Designing a minibinder for a TrkA family potassium uptake protein

How does a small protein grip a surface where oily side chains lie among polar and charged ones? Covering nonpolar groups releases water favorably, but a polar group that loses its water needs a new partner. This is the problem posed by a site built largely of strands on our target, a TrkA family potassium uptake protein from unclassified Planctomycetota.

The target sequence, possibly one domain of the protein: MARVVAVLGLGRFGQALVKTLVEEGAEVIAIDVDKEEVEKIKDIATHAIQLDREDEESLRACGVGDADVAVVAVGALEPSVMNTAILSKMGVKEIIARATSDLHAHILSTVGATRVVFPEKDIGIRVAKGIMVPGLREYVEVGEDYCLAEVRAGERLIRKSLRELDLKSRFGINVVIIKKTEVVQVNDHPVERERMVLPTADYVLGEGDCLVIVGETEKVEDFERHTK

The starting binder, 84 residues long: MSFHIDIDPEEFKEYFENNKDDLTKEELAAYYAIVVLQAYRSGDEELKELAEAYEEEFRDKFGLNLKGKVHDGSVNITMEPVER

Predicted structure:
Amino acid sequence: MARVVAVLGLGRFGQALVKTLVEEGAEVIAIDVDKEEVEKIKDIATHAIQLDREDEESLRACGVGDADVAVVAVGALEPSVMNTAILSKMGVKEIIARATSDLHAHILSTVGATRVVFPEKDIGIRVAKGIMVPGLREYVEVGEDYCLAEVRAGERLIRKSLRELDLKSRFGINVVIIKKTEVVQVNDHPVERERMVLPTADYVLGEGDCLVIVGETEKVEDFERHTK
Amino acid sequence: MSFHIDIDPEEFKEYFENNKDDLTKEELAAYYAIVVLQAYRSGDEELKELAEAYEEEFRDKFGLNLKGKVHDGSVNITMEPVER
């Protein structure tokens, strides 16, 4: 049985969401007050509907009350808050709302959003981290307070063993995997390959090695800044 | 390069069995995230079983249910108390 997803607001964020959901096999009810926005996706969405008013009666008539998930994709404060509150009143189980500020996010949660997303802030943070931490290759959050990150070993780290570096005591981080770059011969040509090594205290970091580390987010970021 | 770690499933299983008693909470969660990502990308059933073994060990040691959800090449890890 395909998931039914309602998407309210068909600006750039909403359109990308609708297109992707349909590609993933969802049944999508796409709604906007602006007829031009609805026309842009009518051939893509399962149902593309223009509504003059997004009140409870109109949303039920479109089938939104039976959706598994409703996404409030409008960026404007008043309509997003009103849509979220109405969807909550209708008893929609999962309501994902787009925020454009911290205050907006707080209000959306208060009126019934089960999840709030803040795409511009989240993307901006990722871009800034890439600018300020050039050694950071990948980053994944682990629970609330920890992250898993891939960091290139800088000049301060190479030619030392993990025991000598004592990263846990000095930086509060643990190395969980080492990505070692090796040169192997393939048909008499040198080819670089990565080999994943599970760490031992005696492992000596080499030029080109990357560390996969875990730690509190602040400590991981501090480590990356101080080890260049 | 996207976040990509590809360890021989048998080597990973041996590492887990040999080291699980000595791994910290953070290390267990990190290895779990790695296994979940690799299992998602490969579809490997042995890695799916290993992920379950990490969940079980985490629950036994810390009283927390460890869950990983993969989205768009990323993993989100949650830790929820075990019900009594």

All structures here, and every gain, loss or lack of change, are computed estimates rather than measurements. Each candidate makes one or more swaps in the current lead, the best binder so far, and is compared with it.

1. What happens with Arg84Asn, at the binder's tail, where the arginine has no lasting contact with the target? The swap is predicted to be tolerated, and the starting design remains the current lead. Asparagine finds no partner either, so the position probably matters little to the interface.

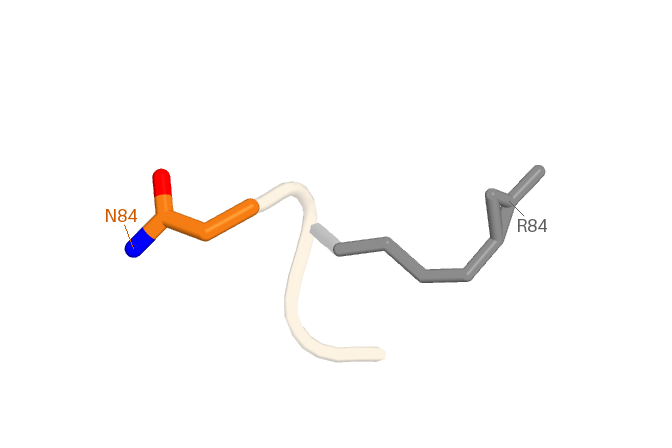
Arg84Asn, with the old side chain gray and the new one orange; target residues, blue in these close-ups, are here too distant to be drawn. Here and below, any dashes link polar atoms that lie close in one sampled model; the description keeps to bonds found in a majority of the models.

2. What about Ser2Pro with Met79Glu, when the loop serine grazes target Glu138 and the methionine, on the binder's second strand, rests against target Val142? Predicted binding is about unchanged, and neither swap is kept. Pro2 meets target Val140, Glu79 has no stable contact, and the binder moves, its Ile5 leaving target Val212. Gains and losses may offset each other.

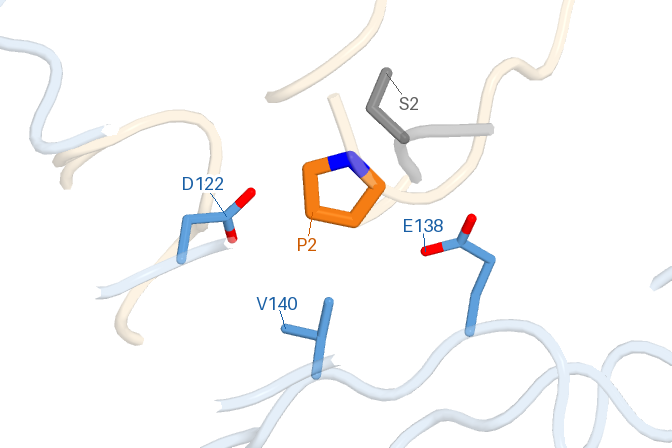
Ser2Pro near target Asp122, Glu138 and Val140, with the old binder overlaid on the new pose.

3. How does the binder respond to Met1Ala with Tyr15Ile, given that Met1 brushes target Arg137, Glu138 and Glu194, while Tyr15, in the first helix, lies against target Leu198? The pair is predicted to destabilize the complex severely and is dropped. This candidate cannot be placed on the target with confidence. Losing the tyrosine's broad ring is a plausible cause, though the two effects cannot be separated here.

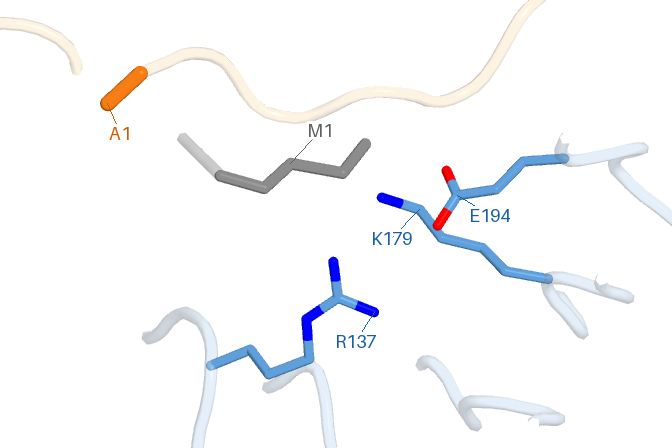
Met1Ala laid onto the earlier pose, with target Arg137, Lys179 and Glu194.

4. What follows from His4Leu with Glu11Phe, where the loop histidine hydrogen-bonds through its backbone to target Lys179 and the first-helix glutamate leans on target Leu198? A large predicted loss follows, and the current lead stands. No reliable bound arrangement emerges, so there are no new contacts to tell us which swap is responsible, or why.

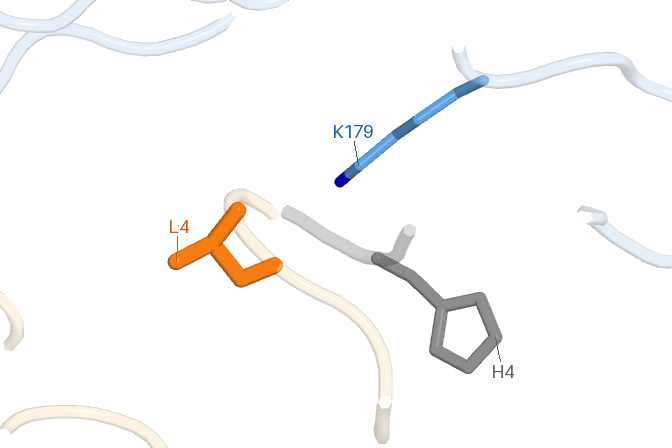
His4Leu beside target Lys179.

5. In the binder's second helix, Ile34 sits against target Leu148, so what does Ile34Ser do? It is predicted to be highly damaging and is set aside. The binder's placement becomes uncertain. Serine is small and polar, and probably leaves a gap where isoleucine covers a hydrophobic part of the target's strands.

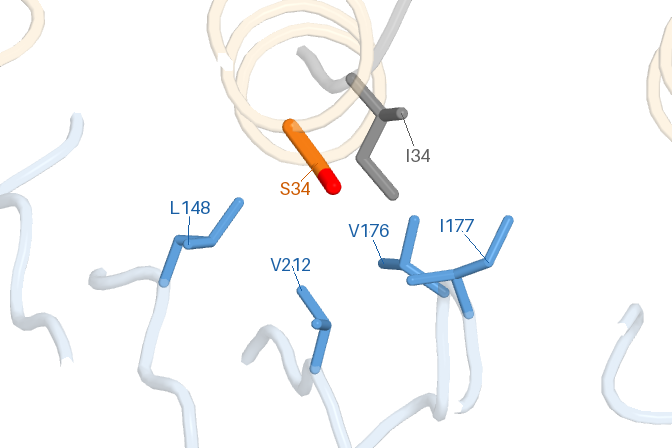
Ile34Ser with target Leu148, Val176, Ile177 and Val212.

6. What if Tyr15Met alone replaces the ring that lies on target Leu198? This is predicted to impair binding greatly, so tyrosine stays. Methionine still reaches Leu198, but the binder settles differently. Its Glu11 picks up target Met196, and its Phe12 picks up Ile177 and Met196, while its Ile7 loses Ile177 and Leu198 and its Glu26 loses target Val214. The rigid ring may hold the first helix in a position that a flexible chain cannot maintain.

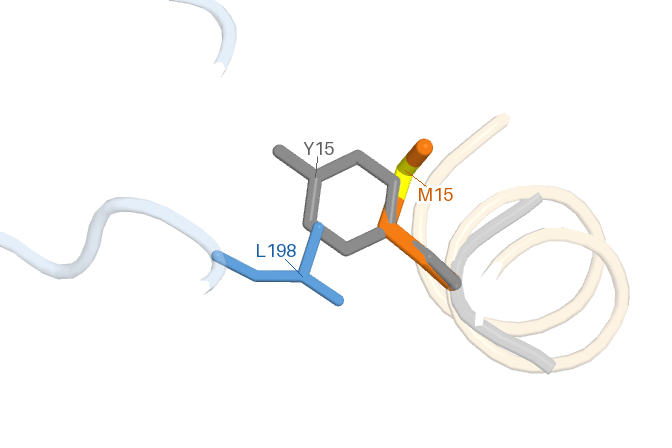
Tyr15Met and target Leu198, with the old binder overlaid on the new pose.

7. How does Phe12Tyr fare, at a first-helix position with no persistent target contact? It is predicted to be neutral and is not carried forward. Tyr12 lies against target Ile177 and Leu198, and as the binder moves, its Phe3 gains target Tyr139 and its Tyr31 gains Leu198. However, binder Ile7 gives up target Ile177, Met196 and Leu198. One side chain seems to take over much of another's patch, for no net benefit.

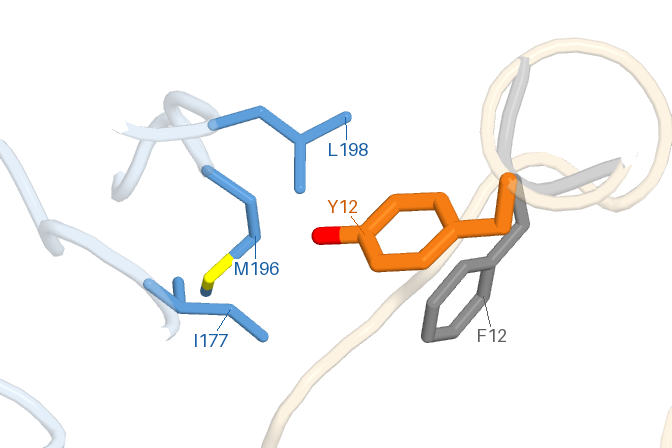
Phe12Tyr with target Ile177, Met196 and Leu198, the old binder superimposed on the new pose.

8. What comes of Ile7Leu with Tyr15Trp, when the loop isoleucine spans target Ile177, Met196 and Leu198, and the tyrosine shares Leu198? The result is a predicted loss, and both swaps are discarded. Trp15 still touches Leu198, but Leu7 keeps only Met196, and the repositioned binder's Ile5 parts from target Val212. Both replacements are hydrophobic, which suggests a problem of shape in one or both.

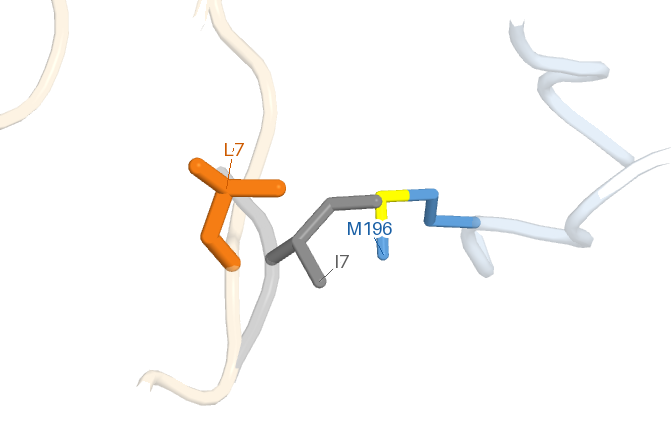
Ile7Leu and target Met196, with the old binder overlaid on the new pose.

9. Ala29, in the binder's second helix, only skims target Val142, so what does Ala29Tyr bring? It is predicted to destabilize the complex, and alanine stays. Tyr29 presses on Val142 and hydrogen-bonds to its backbone, and binder Ala33 also reaches that valine. Yet the binder is displaced, and its Glu26 leaves target Val214. Making room for the ring may cost more than the new contacts return.

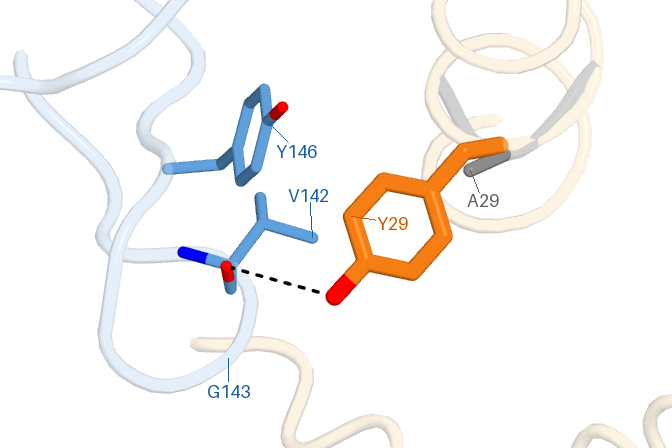
Ala29Tyr with target Val142, Gly143 and Tyr146, the old binder superimposed on the new pose.

10. And Ala30Met, one step along that helix, where the alanine nestles against target Val176 and Val214? A large loss is predicted, leaving the current lead in place. The candidate has no dependable bound position. The likely reason is crowding, since a space that suits a methyl group may not admit methionine.

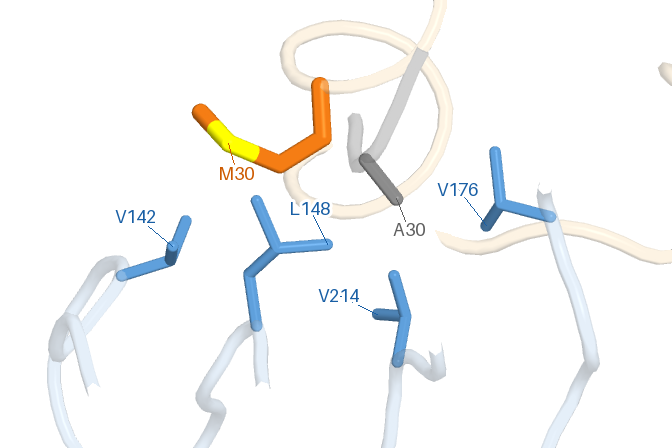
Ala30Met among target Val142, Leu148, Val176 and Val214.

11. What does Ile77Asp do on the binder's second strand, where isoleucine touches target Val142 and forms a backbone-to-backbone hydrogen bond with target Gly143? It is predicted to impair binding severely and is rejected. Asp77 holds neither contact, and although the shifted binder gains a hydrogen bond from its Glu26 to target Tyr146, that does not compensate. A carboxylate is costly to bury against valine, and its withdrawal probably takes the backbone pairing with it.

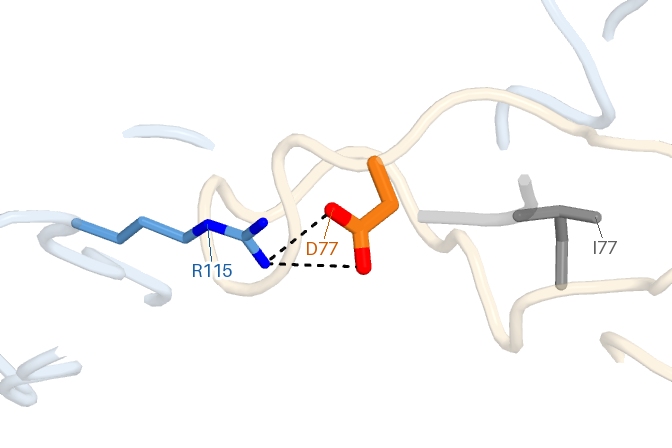
Ile77Asp and target Arg115, with the old binder overlaid on the new pose.

12. How about Tyr15Trp with Ala33Leu, changing the ring on target Leu198 and a second-helix alanine that just reaches target Leu148? Together they are predicted to be very damaging, and neither is retained. Trp15 keeps Leu198 and Leu33 sits against Leu148, but binder Ile5 loses target Val212, and binder Ile7 loses target Met196 and Leu198. The added bulk may lift that loop away, although neither swap is tested alone.

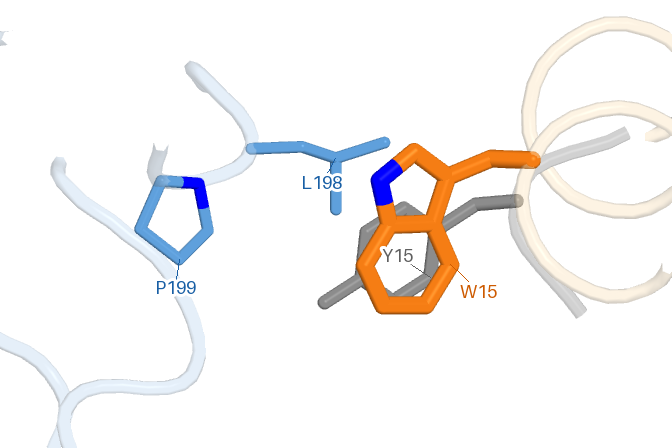
Tyr15Trp beside target Leu198 and Pro199.

13. What is the effect of Glu27His, where the second-helix glutamate lies along target Asn174? Binding is predicted to be impaired, so glutamate remains. His27 touches both Asn174 and target Val176, but the binder moves, separating its Ile7 from target Ile177 and its Glu26 from target Val214. A local addition appears to disturb the fit elsewhere.

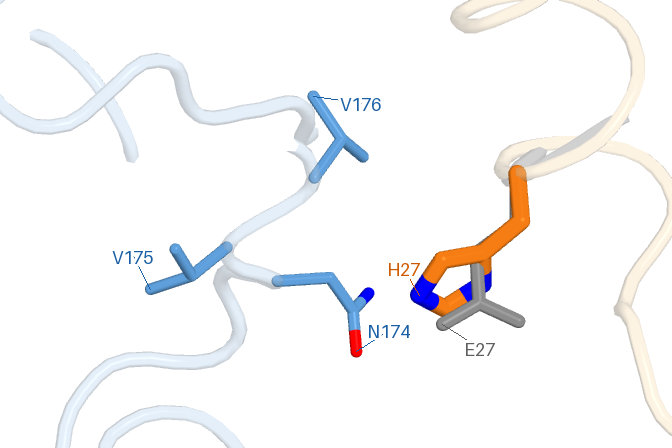
Glu27His with target Asn174, Val175 and Val176, the old binder superimposed on the new pose.

14. What does His4Asp change, at the loop position whose backbone bonds to target Lys179? The swap is predicted to be tolerated, without displacing the current lead. Asp4 lacks that hydrogen bond and only brushes target Lys179 and Met196. Both the histidine and its bond therefore seem dispensable, and the loss in candidate 4 may reflect the incoming leucine, Glu11Phe or both.

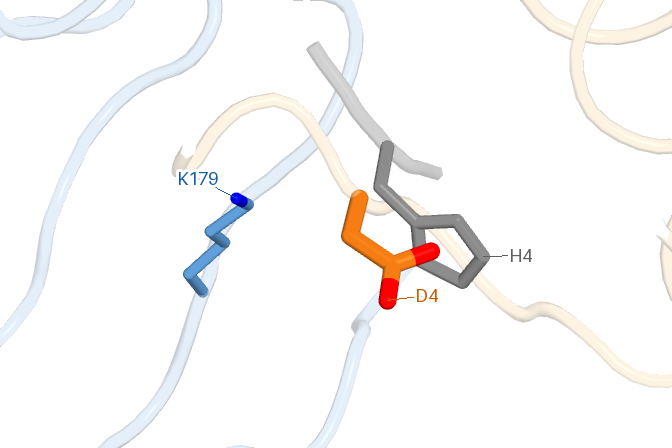
His4Asp beside target Lys179.

15. What happens with Thr24Asp, in the loop before the binder's second helix, where threonine makes only glancing contact with target Lys168 and Asn174? The swap is predicted to stabilize the complex, and this candidate becomes the current lead. Asp24 forms a salt bridge with Lys168 and a hydrogen bond with Asn174, while binder Met79 gains contact with target Tyr146. The short acidic side chain probably suits these nearby polar partners without disrupting the packing.

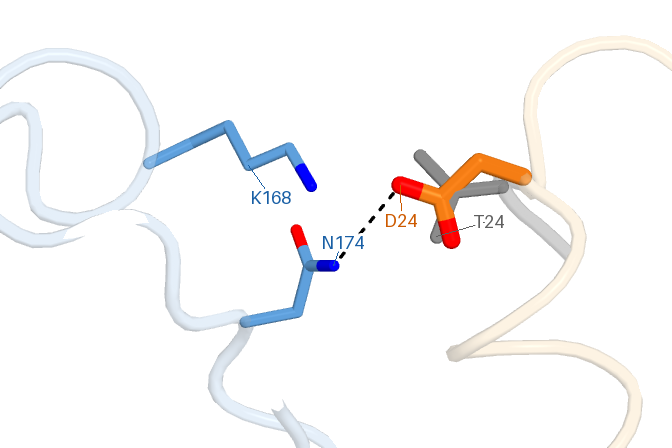
Thr24Asp with target Lys168 and Asn174, the old binder superimposed on the new pose.

16. What about Met1Ser with Ile77Val, when Met1 has no lasting target contact in the current lead, and Ile77 touches target Val142 and pairs its backbone with target Gly143? The combination is predicted to be advantageous, and both swaps are kept. Ser1 grazes target Glu138, and Val77 preserves both the packing and the backbone bond. Valine, unlike aspartate, is nonpolar and favors strands, which may be why it fits. The contacts do not explain the gain, however, and neither swap can claim it alone.

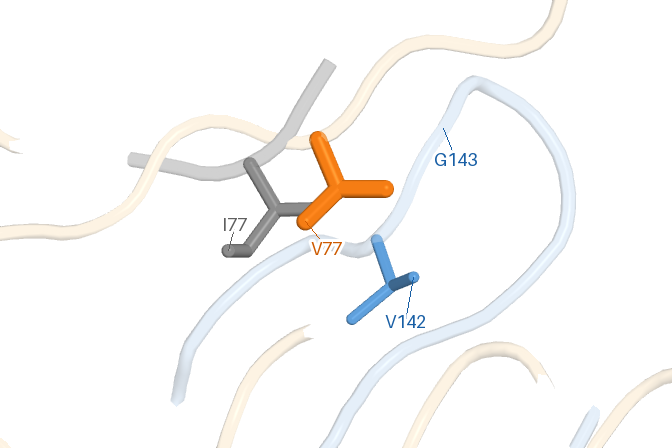
Ile77Val with target Val142 and Gly143.

Candidate 16 is the best design overall. It carries Met1Ser, Thr24Asp and Ile77Val, and is predicted to bind better than the starting design.

Its sequence: SSFHIDIDPEEFKEYFENNKDDLDKEELAAYYAIVVLQAYRSGDEELKELAEAYEEEFRDKFGLNLKGKVHDGSVNVTMEPVER

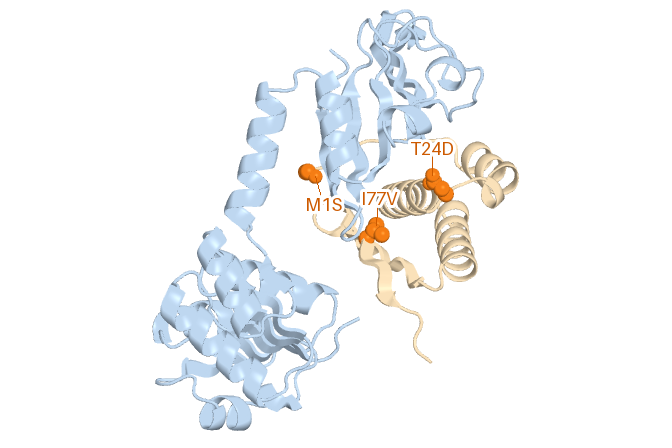
The whole final complex, with the target pale blue, the binder pale orange and the side chains that differ from the start as orange spheres.

So what does this target want from a binder? The predictions favor a closely fitted nonpolar cover for its strands. On the binder's second helix, that means a small Ala30 against target Val176 and Val214, and a hydrophobic Ile34 against target Leu148 and Ile177. Between them, Tyr31 hydrogen-bonds to the backbone of target Val176. Binder Phe3, Ile5 and Ile7 extend the cover over target Val140, Val212, Ile177 and Met196, though Phe3, Ile5 and Tyr31 are never varied. Tyrosine is favored at binder position 15, over target Leu198, and a branched nonpolar residue at position 77, beside target Val142 and Gly143.

At the site's polar edge, the predictions favor aspartate at binder position 24, facing target Lys168 and Asn174. Binder Glu26 engages the same partners in the final model, although it lies near the like charge of target Glu216.

The predictions argue against a small polar residue at binder position 34, an acidic one at 77, bulk at 29 or 30, histidine at 27, and the replacements tried for Tyr15. Several candidates gain a contact while surrendering others, so judge each swap by the modelled fit of the whole interface.